Side-chain swaps in a minibinder directed at dihydroneopterin triphosphate pyrophosphatase

The target was dihydroneopterin triphosphate pyrophosphatase from Corynebacterium, possibly a single domain of the protein, and the binder was a helical minibinder of 66 residues. All structures and binding outcomes described here were computed, and none was measured.

Target sequence: MTPEFILDLRKKIGHTELWLPGVTAIILKGDEVLLVKRSDNGEWTPVTGICDPREEPHVTAVREAKEETGLEVAVEKLLWVQAVGPVEYPNGDVTSYVDTAFVCRPTADTDPYPADDESTDVAWFHVKHLPPMQPRFSHLIQAAREGISGFGSQNS

Starting binder sequence: SSKYPPDSQAYYEQMLAEGIELAARLKKAGNIDLTRYIYRLRNRARQTEGEERVAALQEIERLVDQ

Folding the sequences together gives this model.
Amino acid sequence: MTPEFILDLRKKIGHTELWLPGVTAIILKGDEVLLVKRSDNGEWTPVTGICDPREEPHVTAVREAKEETGLEVAVEKLLWVQAVGPVEYPNGDVTSYVDTAFVCRPTADTDPYPADDESTDVAWFHVKHLPPMQPRFSHLIQAAREGISGFGSQNS
Amino acid sequence: SSKYPPDSQAYYEQMLAEGIELAARLKKAGNIDLTRYIYRLRNRARQTEGEERVAALQEIERLVDQ
Repeated sequence: MTPEFILDLRKKIGHTELWLPGVTAIILKGDEVLLVKRSDNGEWTPVTGICDPREEPHVTAVREAKEETGLEVAVEKLLWVQAVGPVEYPNGDVTSYVDTAFVCRPTADTDPYPADDESTDVAWFHVKHLPPMQPRFSHLIQAAREGISGFGSQNS
Repeated sequence: SSKYPPDSQAYYEQMLAEGIELAARLKKAGNIDLTRYIYRLRNRARQTEGEERVAALQEIERLVDQ
């Protein structure tokens, strides 16, 4: 669901490229990472989301994990910062992101599920047996596994 | 009621698919506790083998048959 503030911006600027703060939550439990299956394209990804206005990125990561999977998590560390996009949507909208990625861990022994309609499935995957995904996501998972933090796109 | 042997890949795939379909209906109906329970069983089945896997799948089958 598109946040209301973005809908309001689109009314004023049309399809002009937006720069938005995004987050990626790499949620680890042992050697497993939590992935969600997107409703719109069927791809597996980490939990991702857009910061609400004035929201700290680490707060966004916790909020999105709860909203999308029902899981309570804590942010362990800053993982990566990189530019993502441009993404052109079918309606002509163009958006790019500054993505802030975090390593997160569950704070309770609860079972994740597709808690909103943006995903059709949620599952734990062993970090060495990941499903097909965009290279930037598999890179983030590998960096988290190796205890490495950094910045910049891998497609330079 | 499945026609596949309980330790077969076909049984595994059938029960996971039917369990997730049931969980989607339960979520839509607002039964979040049972939705989470089915995802727990699916996760158990994915992470284990042998009798523990079969037990998780048979519990899914029992729920689906209700």

The site on the target comprised a loop from Thr110 to Asp117, the following strand from Thr120 to Phe125, and the nearby Gly70 and Glu32. It offered acidic side chains, aromatic rings and accessible backbone groups. The starting binder met it mainly through helix 2, with Lys27 reaching in from helix 1.

Trial 1. The swaps Arg40Tyr/Arg46Val replaced two arginines of helix 2. Arg40 had formed a salt bridge with the target's Asp111, and Arg46 a hydrogen bond to the backbone of its Trp124. The predicted interface was far worse than that of the starting design. Tyr40 still lay against Asp111 but could not pair with its charge, while Val46 made no lasting contact. Either loss could have been responsible.

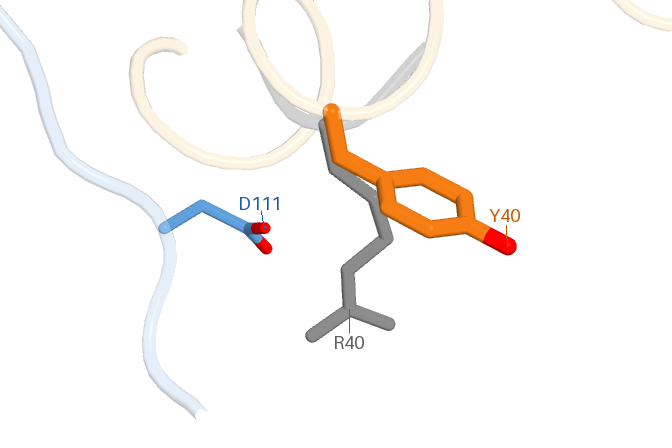
Arg40Tyr beside the target's Asp111, with the old side chain in gray, the new one in orange and the target in blue. Dashes in these pictures mark polar contacts in a single prediction; the text follows the consensus of the predictions, so the two can differ.

Trial 2. Ile32Glu altered a helix 2 residue that rested against the target's Tyr113. The modelled interaction suffered greatly. The glutamate kept contact with Tyr113 and hydrogen-bonded to it, while the binder's Lys27 shifted its packing from that ring to Pro114. The new bond probably did not repay the cost of putting a carboxylate in place of a nonpolar contact, particularly near an acidic loop.

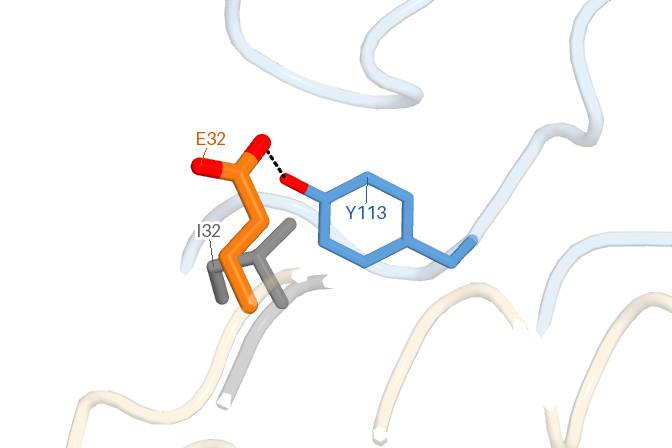
Ile32Glu with the target's Tyr113.

Trial 3. Ile32Leu/Asn43Arg changed the same neighbour of Tyr113, together with a helix 2 asparagine that only grazed the target's Trp124. The pair seemed to hurt predicted binding. Leu32 still met Tyr113, and Arg43 lay against Trp124 and formed a salt bridge with the target's Glu32, but also approached the like charge of its Lys29. The binder's Arg36 lost its hydrogen bonds to the backbone of Gly70 and Asp111, and Arg42 its bond to that of Val122. These losses may have outweighed the gains, though neither swap could be blamed alone.

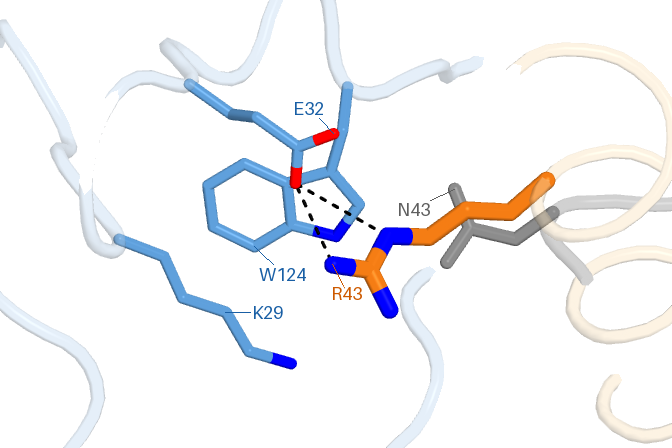
Asn43Arg with the target's Lys29, Glu32 and Trp124.

Trial 4. Arg42Lys/Asn43Gln changed adjacent residues of helix 2. Arg42 had paired with the target's Asp121 and hydrogen-bonded to the backbone of Val122, whereas Asn43 had scarcely reached Trp124. Introducing the pair increased predicted affinity, and the variant became the best design so far. Lys42 retained only the salt bridge, while Gln43, one methylene longer than asparagine, packed against Trp124 and bonded to its backbone. The binder's Arg46 gave up its own bond there for contacts with Asp121 and Ala123, and Lys27 gained a salt bridge with Asp117. The glutamine's reach was a plausible cause, but the two swaps were not separated.

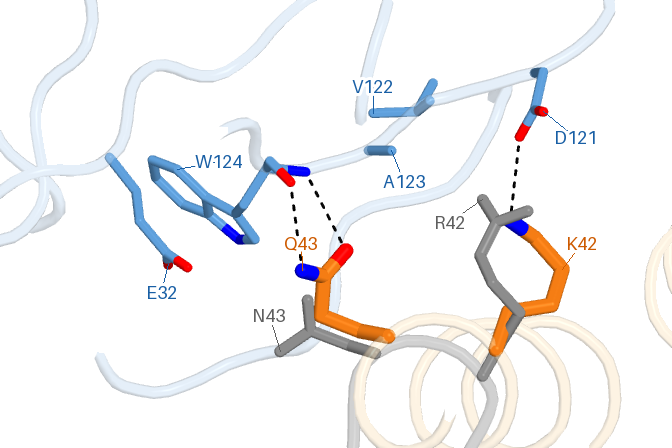
Arg42Lys/Asn43Gln with the target's Glu32, Asp121, Val122, Ala123 and Trp124.

Trial 5. Leu16Met altered a helix 1 position with no persistent target contact. The predicted interface was better than that of the best design so far, and the swap was carried forward with Lys42 and Gln43. Met16 likewise stayed clear of the target, although the binder's Arg46 exchanged its salt bridge with Asp121 for packing against Phe125. The contacts did not clearly explain the gain, which may have arisen within the binder.

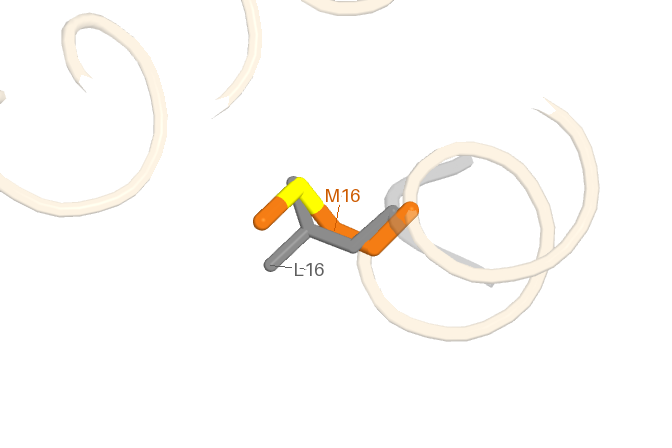
Leu16Met, with no target residue near enough to be drawn.

Trial 6. Ile20His replaced a helix 1 residue that lay against the target's Asp121. The modelled interaction suffered. His20 kept that contact and added a hydrogen bond to the backbone of Thr120, while the binder's Arg46 returned from Phe125 to Asp121. The polar ring may have fitted less well than isoleucine, but the contacts gave no clear reason.

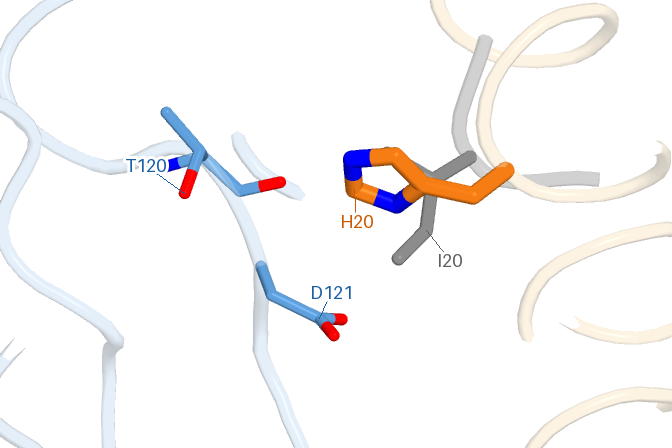
Ile20His with the target's Thr120 and Asp121.

Trial 7. Lys27Ile/Tyr39Met changed a residue in each of the two helices. Lys27 had touched the target's Tyr113 and Ala115, hydrogen-bonded to the backbone of Pro114 and Asp116, and paired with Asp117. Tyr39 had lain against Tyr113, Pro114 and Asp121. The swaps seemed to hurt predicted binding severely, and no reliable bound arrangement emerged. Isoleucine could supply none of the lysine's polar bonds and methionine lacked a flat ring, so either might have accounted for the result.

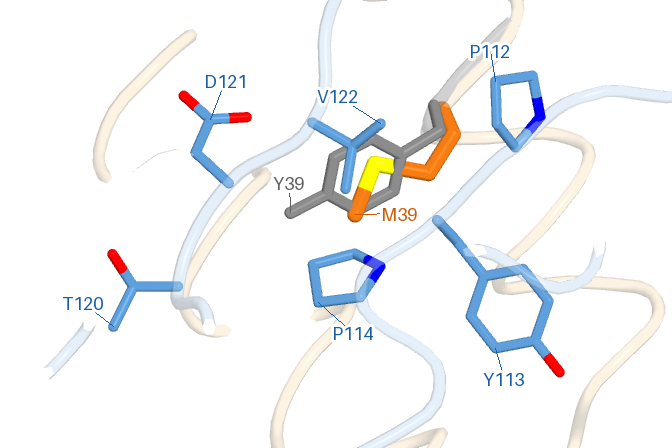
Tyr39Met, superimposed on the earlier design's pose, with the target's Pro112 to Pro114 and Thr120 to Val122.

Trial 8. Tyr39Phe removed only the hydroxyl from the ring that met the target's Tyr113, Pro114 and Asp121. Introducing it left predicted affinity about the same, and the swap was not retained. Phe39 preserved all three contacts, while the binder's Arg46 moved from Phe125 to Asp121. The ring thus appeared to do the work, with little help from the hydroxyl.

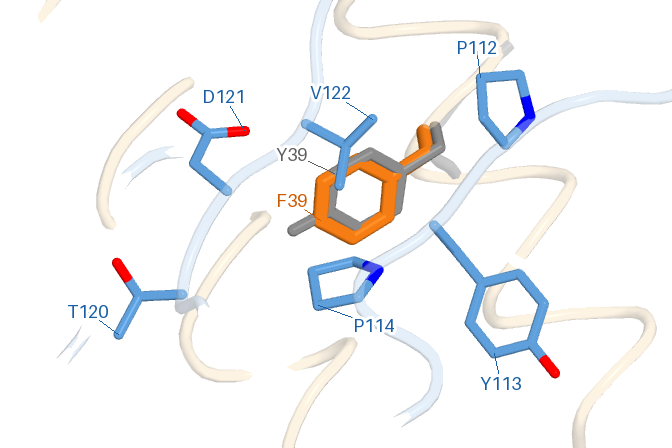
Tyr39Phe with the target's Pro112 to Pro114 and Thr120 to Val122.

Trial 9. Lys28Asn/Tyr39Trp combined a swap at a helix 1 position lacking regular target contact with an enlargement of the same ring. The predicted interface was far worse than that of the best design so far. Asn28 remained out of contact, Trp39 touched the same three target residues as tyrosine, and the binder's Arg46 again moved to Asp121. The indole may have been too bulky, but the contacts did not show this, and an effect of Asn28 could not be excluded.

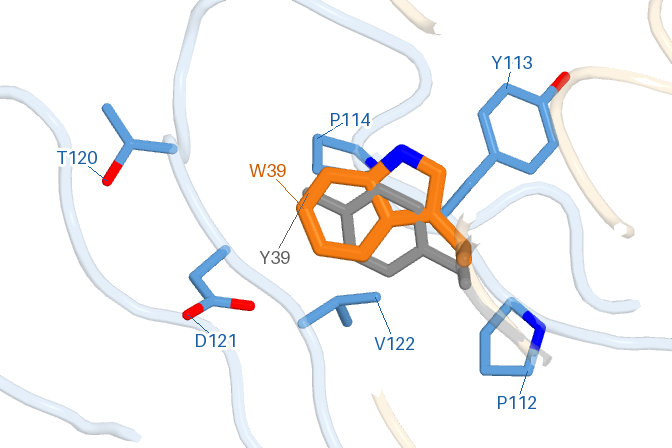
Tyr39Trp with the target's Pro112 to Pro114 and Thr120 to Val122.

Trial 10. Tyr39Leu put a branched aliphatic side chain in place of the ring spanning the target's Tyr113, Pro114 and Asp121. The modelled interaction suffered greatly. Leu39 reached only Pro114, and the binder's Arg46 lost Ala123 while pairing with Asp121. Since phenylalanine had been tolerated, hydrophobicity alone seemed insufficient, and a six-membered aromatic ring probably had the shape to bridge loop and strand.

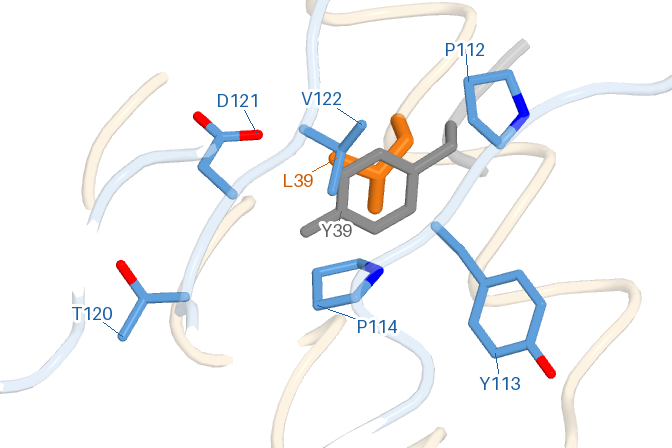
Tyr39Leu with the target's Pro112 to Pro114 and Thr120 to Val122.

Trial 11. Gln43Leu replaced the glutamine that lay against the target's Trp124 and hydrogen-bonded to its backbone. The swap seemed to hurt predicted binding badly. Leu43 retained the packing but could not form the bond, and the binder's Ile20 and Arg46 lost touch with Asp121 and Ala123, respectively. This suggested that the amide was valuable as a partner for the strand backbone.

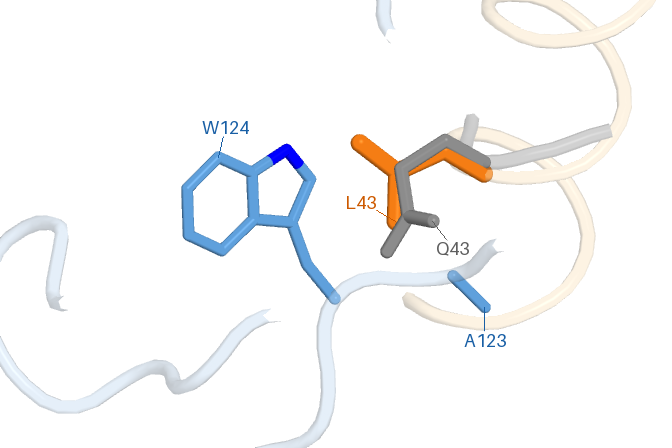
Gln43Leu with the target's Ala123 and Trp124.

Trial 12. Arg46Phe/Gln47Asp altered two further residues of helix 2. Arg46 had rested on the target's Ala123 and Phe125, and Gln47 had hydrogen-bonded to its Glu32. Introducing the pair sharply decreased predicted affinity and left the binder without a dependable placement. Asp47 may have been repelled by that glutamate, or the rigid, uncharged Phe46 may have been a poor substitute for arginine.

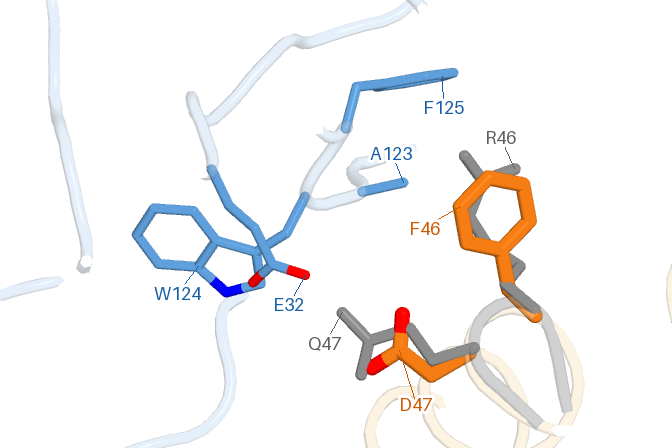
Arg46Phe/Gln47Asp, superimposed on the earlier design's pose, with the target's Glu32, Ala123, Trp124 and Phe125.

Trial 13. Arg36Asn shortened the helix 2 side chain that hydrogen-bonded to the backbone of the target's Gly70 and Asp111 and lay against Tyr113. The predicted interface was far worse than that of the best design so far, and the binder could not be positioned with confidence. Asparagine can donate hydrogen bonds, but it probably lacked the reach to link these two loops.

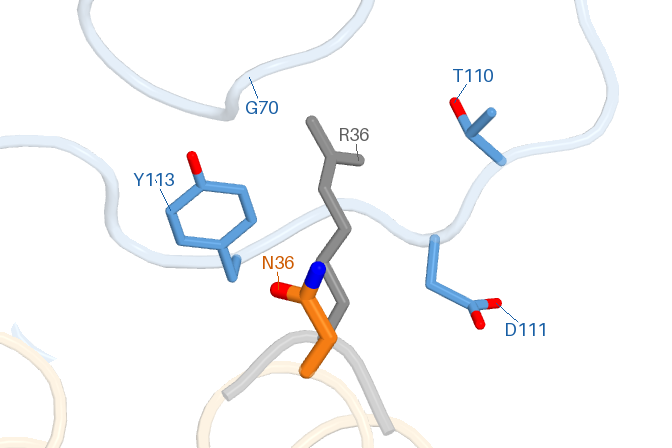
Arg36Asn with the target's Gly70, Thr110, Asp111 and Tyr113.

Trial 14. Arg36Glu reversed the charge of the same residue facing the target's Gly70, Asp111 and Tyr113. The modelled interaction suffered severely, again with no well-defined complex. A carboxylate cannot donate hydrogen bonds to backbone carbonyls, and it would probably have been repelled by Asp111.

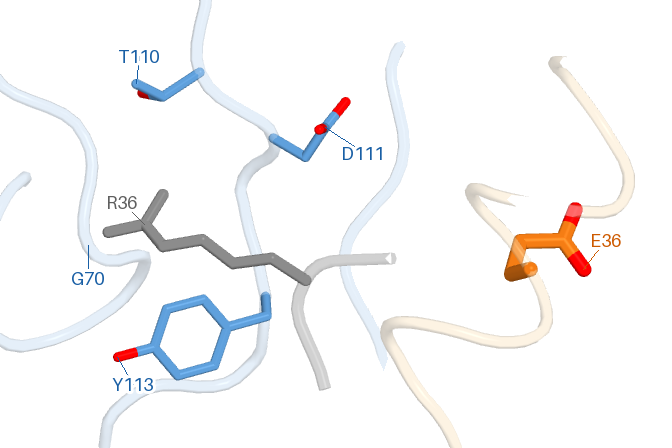
Arg36Glu, superimposed on the earlier design's pose, with the target's Gly70, Thr110, Asp111 and Tyr113.

Trial 15. Arg36His substituted an imidazole for the arginine that held those two target loops. It seemed to hurt predicted binding greatly. His36 still met Tyr113 but made neither backbone bond, and the binder's Ile32 and Thr35 both lost contact with that ring. The arginine's bonds therefore appeared to hold this part of helix 2 in position for its neighbours to pack.

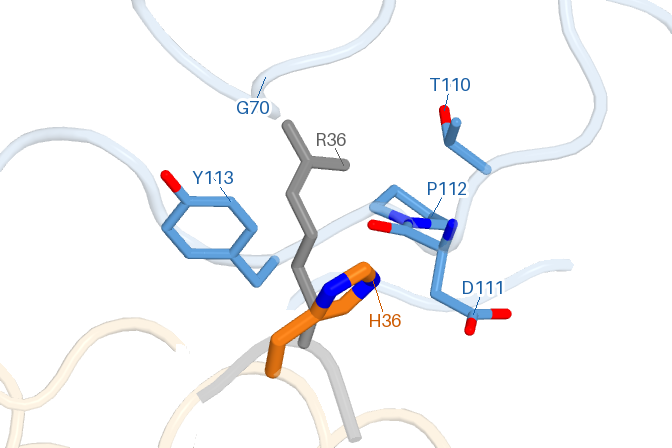
Arg36His with the target's Gly70 and Thr110 to Tyr113.

Trial 16. Arg36Asp/Tyr39Phe changed both the arginine bonded to the target's Gly70 and Asp111 and the ring resting on Tyr113, Pro114 and Asp121. Introducing the pair greatly decreased predicted affinity, and no trustworthy binding geometry was obtained. Because Tyr39Phe alone had been neutral, the short, acidic Asp36 was the probable cause.

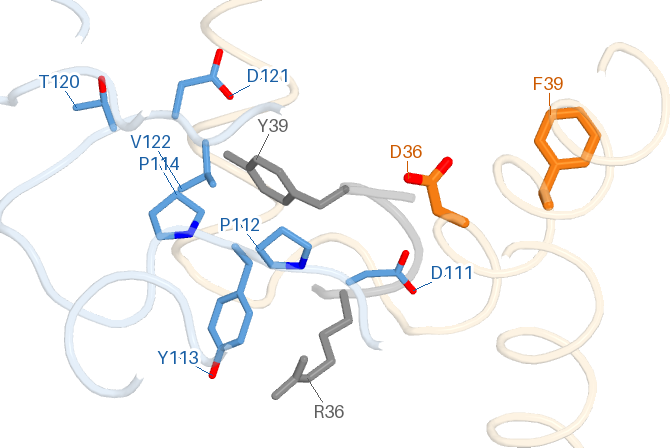
Arg36Asp/Tyr39Phe, superimposed on the earlier design's pose, with the target's Asp111 to Pro114 and Thr120 to Val122.

Trial 17. Arg46Lys exchanged one basic residue for another at the position touching the target's Ala123 and Phe125. The predicted interface was about equal to that of the best design so far, and the swap was not adopted. Lys46 kept both contacts and bonded to the backbone of Trp124, while the binder's Gln47 lost its bond to the target's Glu32. Either long, flexible, positive side chain seemed adequate here.

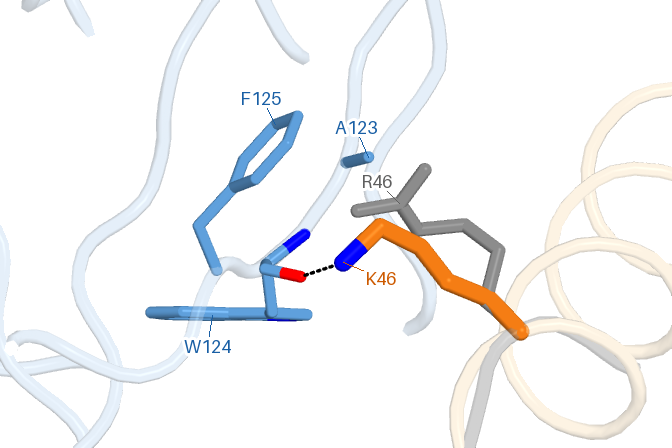
Arg46Lys with the target's Ala123, Trp124 and Phe125.

Trial 18. Arg40Thr replaced an arginine that, in the best design so far, lay against the target's Asp111 without a salt bridge. The modelled interaction suffered greatly. Thr40 touched Asp111 and hydrogen-bonded to it, but the binder's Arg36 lost its bond to that residue's backbone. The loss of a long, positive side chain beside the aspartate, shared with Arg40Tyr, may have been the underlying cost.

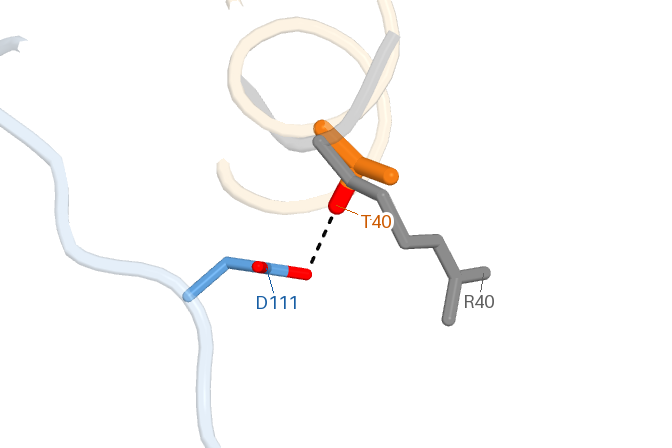
Arg40Thr with the target's Asp111.

The best design overall was that of trial 5, which carried Leu16Met/Arg42Lys/Asn43Gln. Its predicted binding was far better than that of the starting design, and its interface was modelled with confidence.

Final binder sequence: SSKYPPDSQAYYEQMMAEGIELAARLKKAGNIDLTRYIYRLKQRARQTEGEERVAALQEIERLVDQ

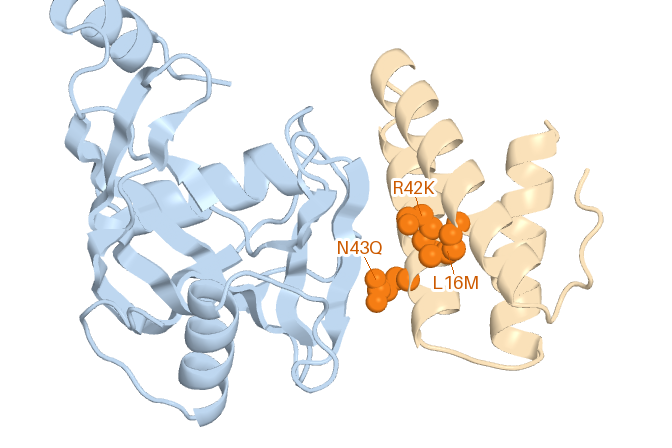
The final complex, with the target in pale blue, the binder in pale orange and the side chains that differ from the start as orange spheres.

Along the target's loops, the predictions favored arginine at binder position 36, bonding to the backbone of Gly70 and Asp111, and another at 40 beside Asp111. Around Tyr113 they favored nonpolar isoleucine at 32 and tyrosine or phenylalanine at 39. Lys27 made extensive contact with the same loop, although its contribution was never isolated. Along the strand, the favored design placed Ile20 and Lys42 at Asp121, Gln43 at the Trp124 backbone, arginine or lysine at 46 by Ala123 and Phe125, and Gln47 at the target's Glu32. Methionine was preferred at 16, away from the interface.

The predictions argued against acidic residues at binder positions 32 and 36, shorter side chains at 36 and 40, leucine at 39 or 43, and histidine at 20. Tryptophan at 39, arginine at 43, valine or phenylalanine at 46 and aspartate at 47 were suspect only as members of unfavorable pairs. An added hydrogen bond did not by itself improve modelled binding, and this acidic site appeared best served by long, basic or amide side chains that reached its backbone, combined with close packing around Tyr113.